The starting design was a 94-residue helical minibinder, modelled with its third helix lying across the target and its second and fourth helices making contacts alongside. The target was a DUF2849 domain-containing protein from Gammaproteobacteria. Every structure and binding outcome described here came from computation, not from experiment.

Target sequence: MIIANSLPNGFVVFLTAENGWAHDIDKGVIAESDAEADAMLRTAKQAEHDCAVVDPNLITVEIVDGQPCPTEYREYIRATGPSVPTPS

Starting design: SIDINAIADLVAEVLRNLGLSPDDGVAKLRKSFARAVSKGLSLARKKDVLFAAIGSILDHAYAELSEKYGYSKKLADAYYRNRALLFSLVASQQ

In silico complex, binder last:
Amino acid sequence: MIIANSLPNGFVVFLTAENGWAHDIDKGVIAESDAEADAMLRTAKQAEHDCAVVDPNLITVEIVDGQPCPTEYREYIRATGPSVPTPS
Amino acid sequence: SIDINAIADLVAEVLRNLGLSPDDGVAKLRKSFARAVSKGLSLARKKDVLFAAIGSILDHAYAELSEKYGYSKKLADAYYRNRALLFSLVASQQ
């Protein structure tokens, strides 16, 4: 899954299967292979180059209670921190 | 025009006040700004890039502090206070 920060508000966004960006981690596309992850990262780096997002990174997720959850603690905090819209 | 040095100085001050090294955050800010300049973006779009970069910088600062000291409402409140301060400086550029 790709995480980045959006223009103009600087909030966290996730790359979708449609090559768009969504605030909801549930809409983030999960790579099922290394080749798919590399293609997703190339798309995200092009979006950064085009100044559409800032700081795109590949993160590892697992499904916890039906939701994607980053497996690294710092990635989890970034994905659930104050720049993410309140879940409801 | 945008005074990137004034913005970088305030970013550095914010990060130092949180007990963090400013080096990576300032480098990210300057790199993102240089990219926006290279693309020939308008003043408004250059500000938008800086808002996004500041959002990323503060997200990483919040994550590092939460990792070290545990999640707290105080850290979340500090995030929003510092965001408002930095965004106000960027928005004021002419």

Along the binder's helix 3, D48 rested on target L7 and P8, and A52 on target L7 and V54. The middle was polar: binder S56 and H60 hydrogen-bonded to target D55, and binder D59 to target N5 and S83. Farther along, binder Y62, A63 and E67 met the target helix carrying Y73, R74 and I77. From helix 2, K28 and K39 formed salt bridges with target D55 and D50, respectively. From helix 4, Y79 and Y80 lay against the target loop around P82, while R83 and F87 reached target N9.

With A53P and R83K in place, the first mutant was predicted to engage the target far worse than the starting design. Binder A53 had only grazed target V54, whereas R83 had bonded to the backbone of target N9 and leaned on target F11. The mutant could not be placed reliably, so its contacts were unknown. A proline inside helix 3 may have distorted it, though the lysine could also have contributed.

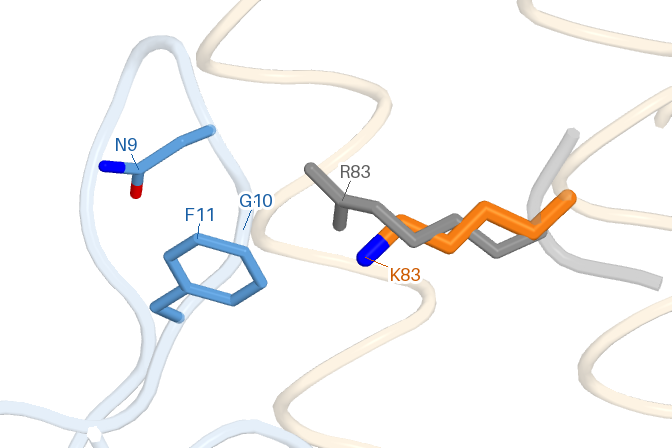
R83K near target N9, G10 and F11, with the mutant laid onto the earlier design's pose, the old side chain gray, the new one orange and target residues blue. Only one of the repeated predictions is pictured each time, with dashes for its possible hydrogen bonds; the text goes by what most predictions agree on, which may be fewer bonds.

As a result of D48A and Y79W, predicted affinity was lost. The alanine still touched target L7 and P8, and the tryptophan on helix 4 still lay against target P82 and S83. These unchanged partners left the decline unexplained.

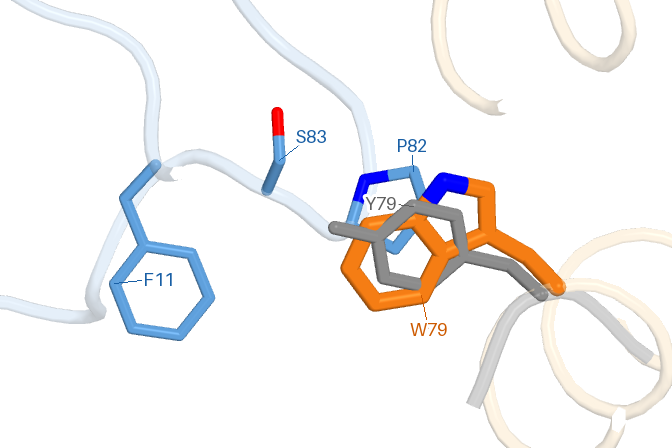
Y79W beside target F11, P82 and S83.

Modelled engagement of the target by the S32Y and F51N mutant intensified. On helix 2, S32 had scarcely reached target V54. The tyrosine lay against target V54 and E48, taking over the latter contact from binder R35, and hydrogen-bonded to target E48 and the backbone of target D55. Binder position 51 only brushed target P8 and G10 before and after. The contacts pointed toward the tyrosine, although neither swap was tested alone. Both were carried forward in what became the best design so far.

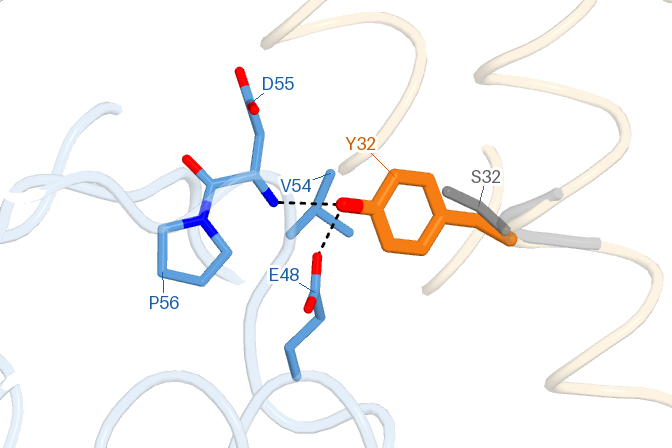
S32Y among target E48, V54, D55 and P56.

With S66Y and Y80E in place, the target was predicted to be engaged about as well as by the best design so far. The new tyrosine on helix 3 settled against target Y73 and I77, which serine had hardly reached. The glutamate, however, gave up the old ring's packing and backbone hydrogen bond at target P82. A gain and a loss may have cancelled, and the pair was not kept.

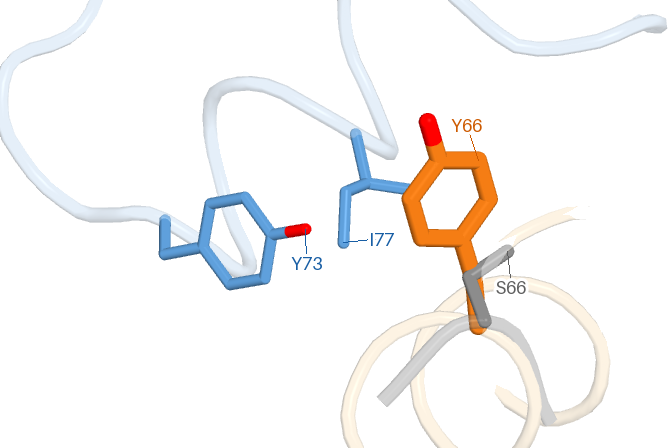
S66Y next to target Y73 and I77.

As a result of K28V and A52V, much of the computed affinity was lost. Valine at binder position 28 could not replace the salt bridge to target D55. The bulkier V52 added target G10 to its neighbours, but binder S56 and D59 both let go of target N5. The missing charge, crowding beneath helix 3, or both could have been responsible.

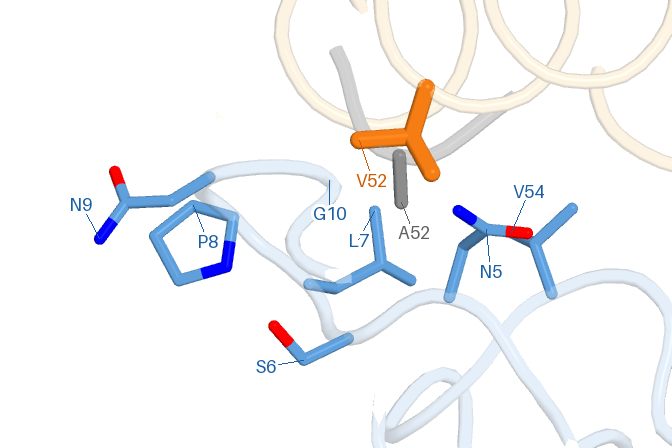
A52V with target N5 through G10 and V54.

Predicted engagement by the A63W and F87T mutant waned sharply. Binder A63 had sat against target I77. The tryptophan lay on target Y73 and R74 instead, and that arginine lost its packing with binder E64 and its salt bridge with binder E67, suggesting that the large ring intruded. On helix 4, threonine also dropped the phenylalanine's contact with target N9.

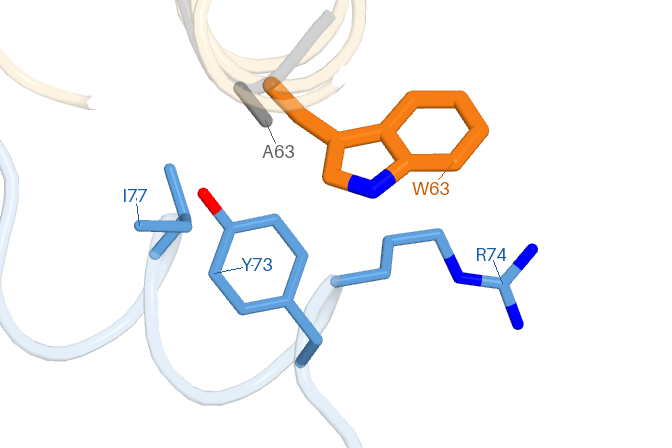
A63W beside target Y73, R74 and I77.

With D48E and Y79F in place, modelled engagement was worse than for the best design so far. The longer acid kept target L7 and P8 as partners. Phenylalanine, which is tyrosine without its hydroxyl, left target S83 and merely skimmed target P82, while binder Y80 lost its bond to that proline's backbone. A looser hold on this loop was one plausible cause.

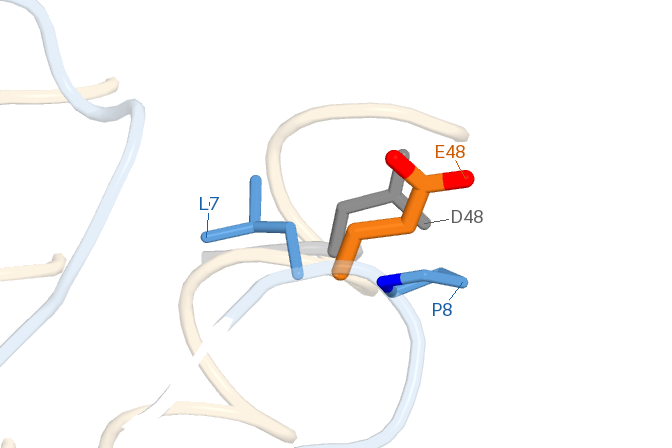
D48E next to target L7 and P8.

The swaps D48I and H60R brought a large loss of predicted affinity. Isoleucine stayed on target L7 and P8. Arginine turned the histidine's hydrogen bond with target D55 into a salt bridge, but also put a positive charge close to target R78. Repulsion may have outweighed the new attraction, since a charged side chain feels all its neighbours.

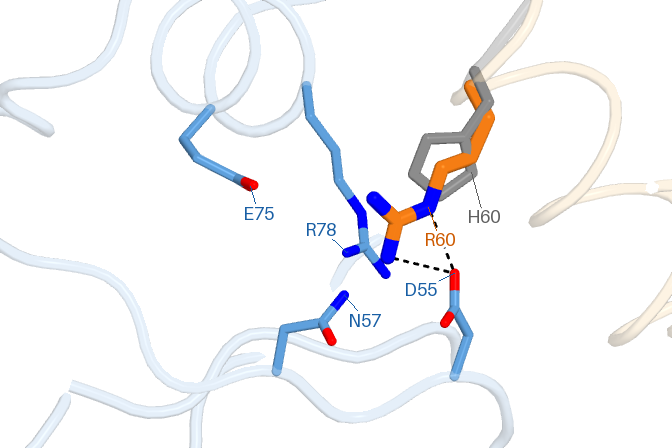
H60R among target D55, N57, E75 and R78.

Computed engagement by the Y32F and L41Y mutant fell steeply. Phenylalanine preserved the packing on target E48 and V54 but lost the hydrogen bonds to target E48 and the D55 backbone. Binder loop position 41 touched target C51 either way. Even a new salt bridge from binder D59 to target R78 did not compensate. This suggested that the Y32 hydroxyl mattered, although a cost from L41Y could not be excluded.

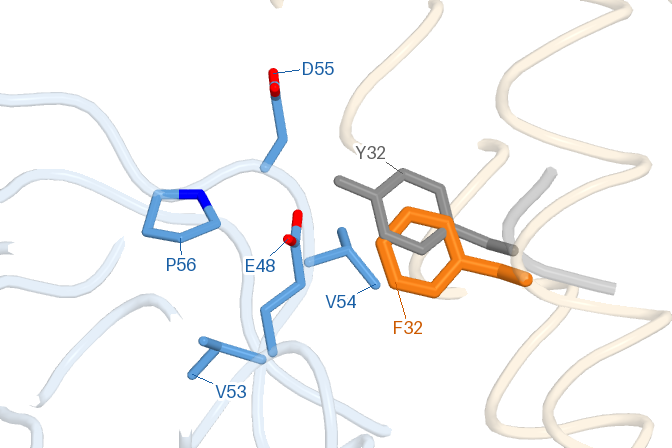
Y32F with target E48 and V53 through P56.

With R35H, S66Y and D77E in place, the target was predicted to be engaged better than by the best design so far. On helix 2, R35 had rested on target H49 and C51, whereas histidine stayed with target H49 and hydrogen-bonded to its backbone. Binder Y66 made firmer contact with target I77 than serine had, and binder position 77 had no lasting contact in either form. The new bond and added packing may both have helped. All three swaps were carried forward.

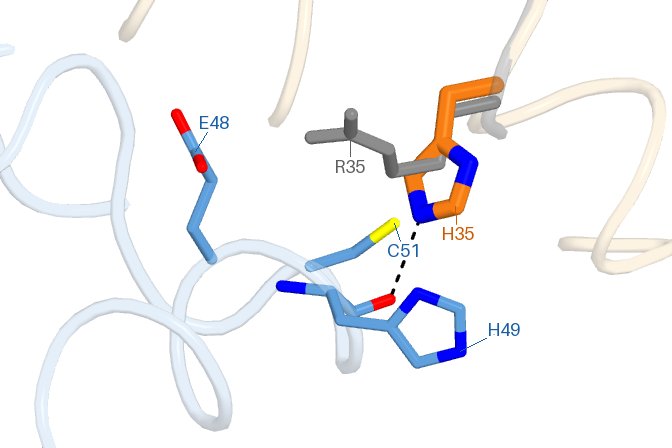
R35H near target E48, H49 and C51.

As a result of H35R and S56A, expected affinity dropped. Restoring arginine recovered the contact with target C51 but removed the bond to the backbone of target H49. Alanine still fitted against target N5 and D55, without the serine's hydrogen bond to the latter. Each swap thus traded a polar bond for simple packing, and either could have been costly.

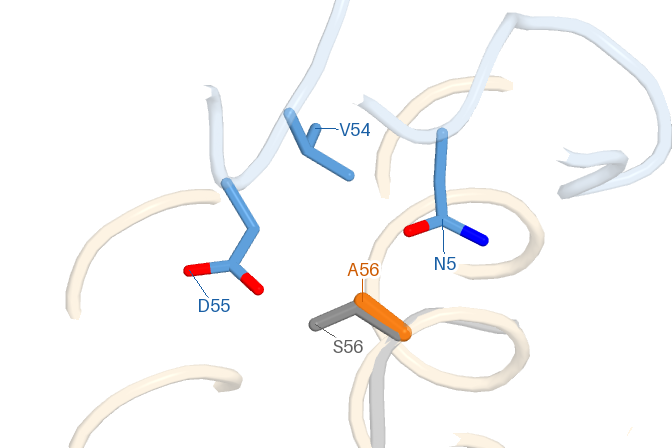
S56A beside target N5, V54 and D55.

Modelled engagement by the K74E, Y80E and L89F mutant persisted essentially unchanged. Binder positions 74 and 89 on helix 4 stayed out of steady contact. Binder Y80 had by now been bonding to and resting on target S83, whereas glutamate only grazed target P82. Binder D59 regained its bond to target S83, perhaps offsetting that loss. The mutant was set aside.

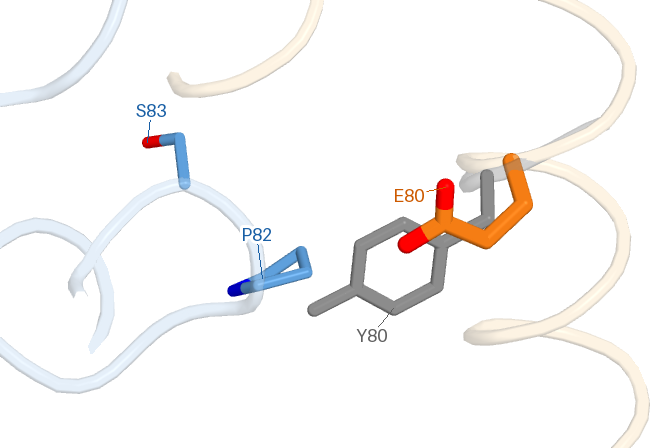
Y80E near target P82 and S83.

With D48L and R83Y in place, predicted engagement was worse than for the best design so far. Leucine remained against target L7 and P8, and tyrosine reproduced the arginine's bond to the target N9 backbone and its contact with target F11, adding packing on that asparagine. The contacts offered no clear cause. Every replacement of binder D48 had accompanied a decline, though always alongside another swap.

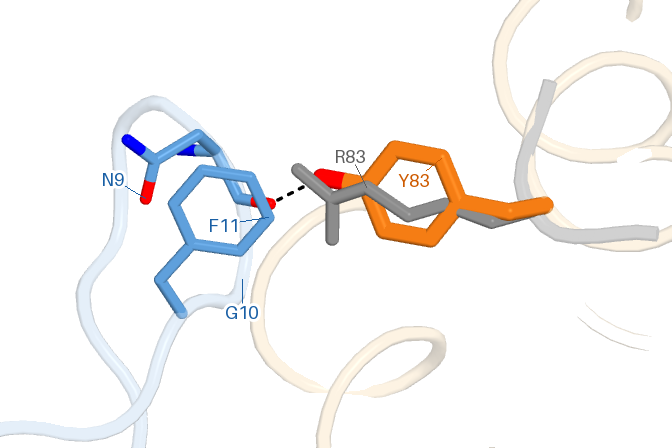
R83Y beside target N9, G10 and F11.

The swaps G55D and Y71R led to a loss of computed affinity. On helix 3, the new aspartate pressed on target G10, which glycine had only brushed. In the following binder loop, arginine gave up the tyrosine's packing on target P85 for glancing contacts with target Y73, Y76 and I77. Binder S56, H60 and F87 also lost packing, hinting that the interface had shifted.

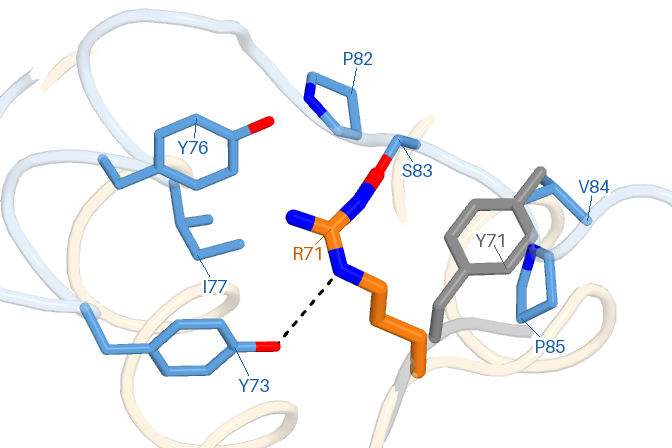
Y71R with target Y73, Y76, I77 and P82 through P85.

Predicted engagement by the A78S and Y80E mutant strengthened, and both swaps were kept. Binder position 78 had no stable target contact before or after. This time glutamate retained the hydrogen bond to target S83, and binder Y79 took over the packing there. Because Y80E had also appeared in two neutral mutants, any benefit from it seemed to depend on the surrounding sequence.

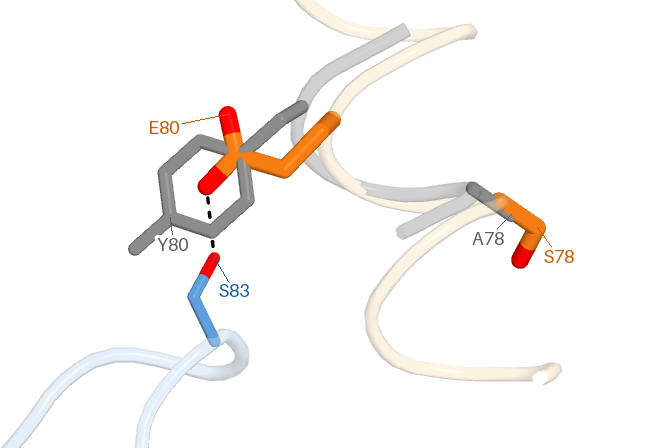
Y80E and A78S, shown with target S83.

With L41I and Y79D in place, the target was expected to be engaged far worse than by the best design so far. Isoleucine kept the contact with target C51. Aspartate touched target P82 but no longer S83, binder E80 lost its bond to that serine, and binder R83 released target N9 and F11. Removing the aromatic ring may have unsettled helix 4 against both target loops.

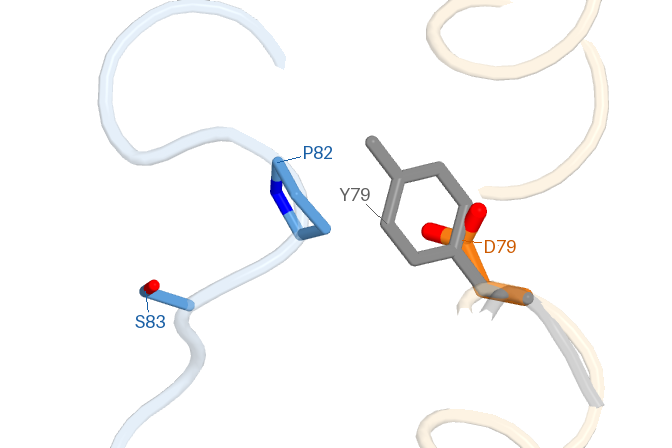
Y79D next to target P82 and S83.

The best design overall carried S32Y, R35H, F51N, S66Y, D77E, A78S and Y80E. It was predicted to bind far better than the start, with a confidently modelled interface.

Final design: SIDINAIADLVAEVLRNLGLSPDDGVAKLRKYFAHAVSKGLSLARKKDVLNAAIGSILDHAYAELYEKYGYSKKLAESYERNRALLFSLVASQQ

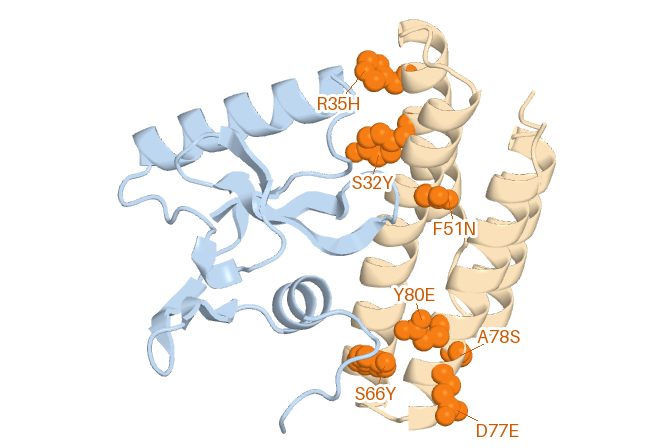
The whole final complex, with the target pale blue, the binder pale orange and side chains that differ from the start as orange spheres.

Taken together, the predictions favored a binder that surrounded target D55 with polar partners: K28 for a salt bridge, S56 and H60 for hydrogen bonds, and Y32, which bonded to both its backbone and target E48. Nearby, binder H35 and N51 suited the backbones of target H49 and P8. They also favored tyrosines at binder positions 66, 71 and 79 against target I77 and the P82 to P85 loop, a hydrogen-bonding residue at binder position 80 for target S83, and binder D48, R83 and F87 along target L7 to F11.

Since the swaps came in groups, the warnings remained inferences. The predictions disfavored proline within helix 3, extra bulk at binder A52, G55 or A63, arginine at binder position 60 beside target R78, and replacement of binder Y32 or Y79, even by another aromatic residue.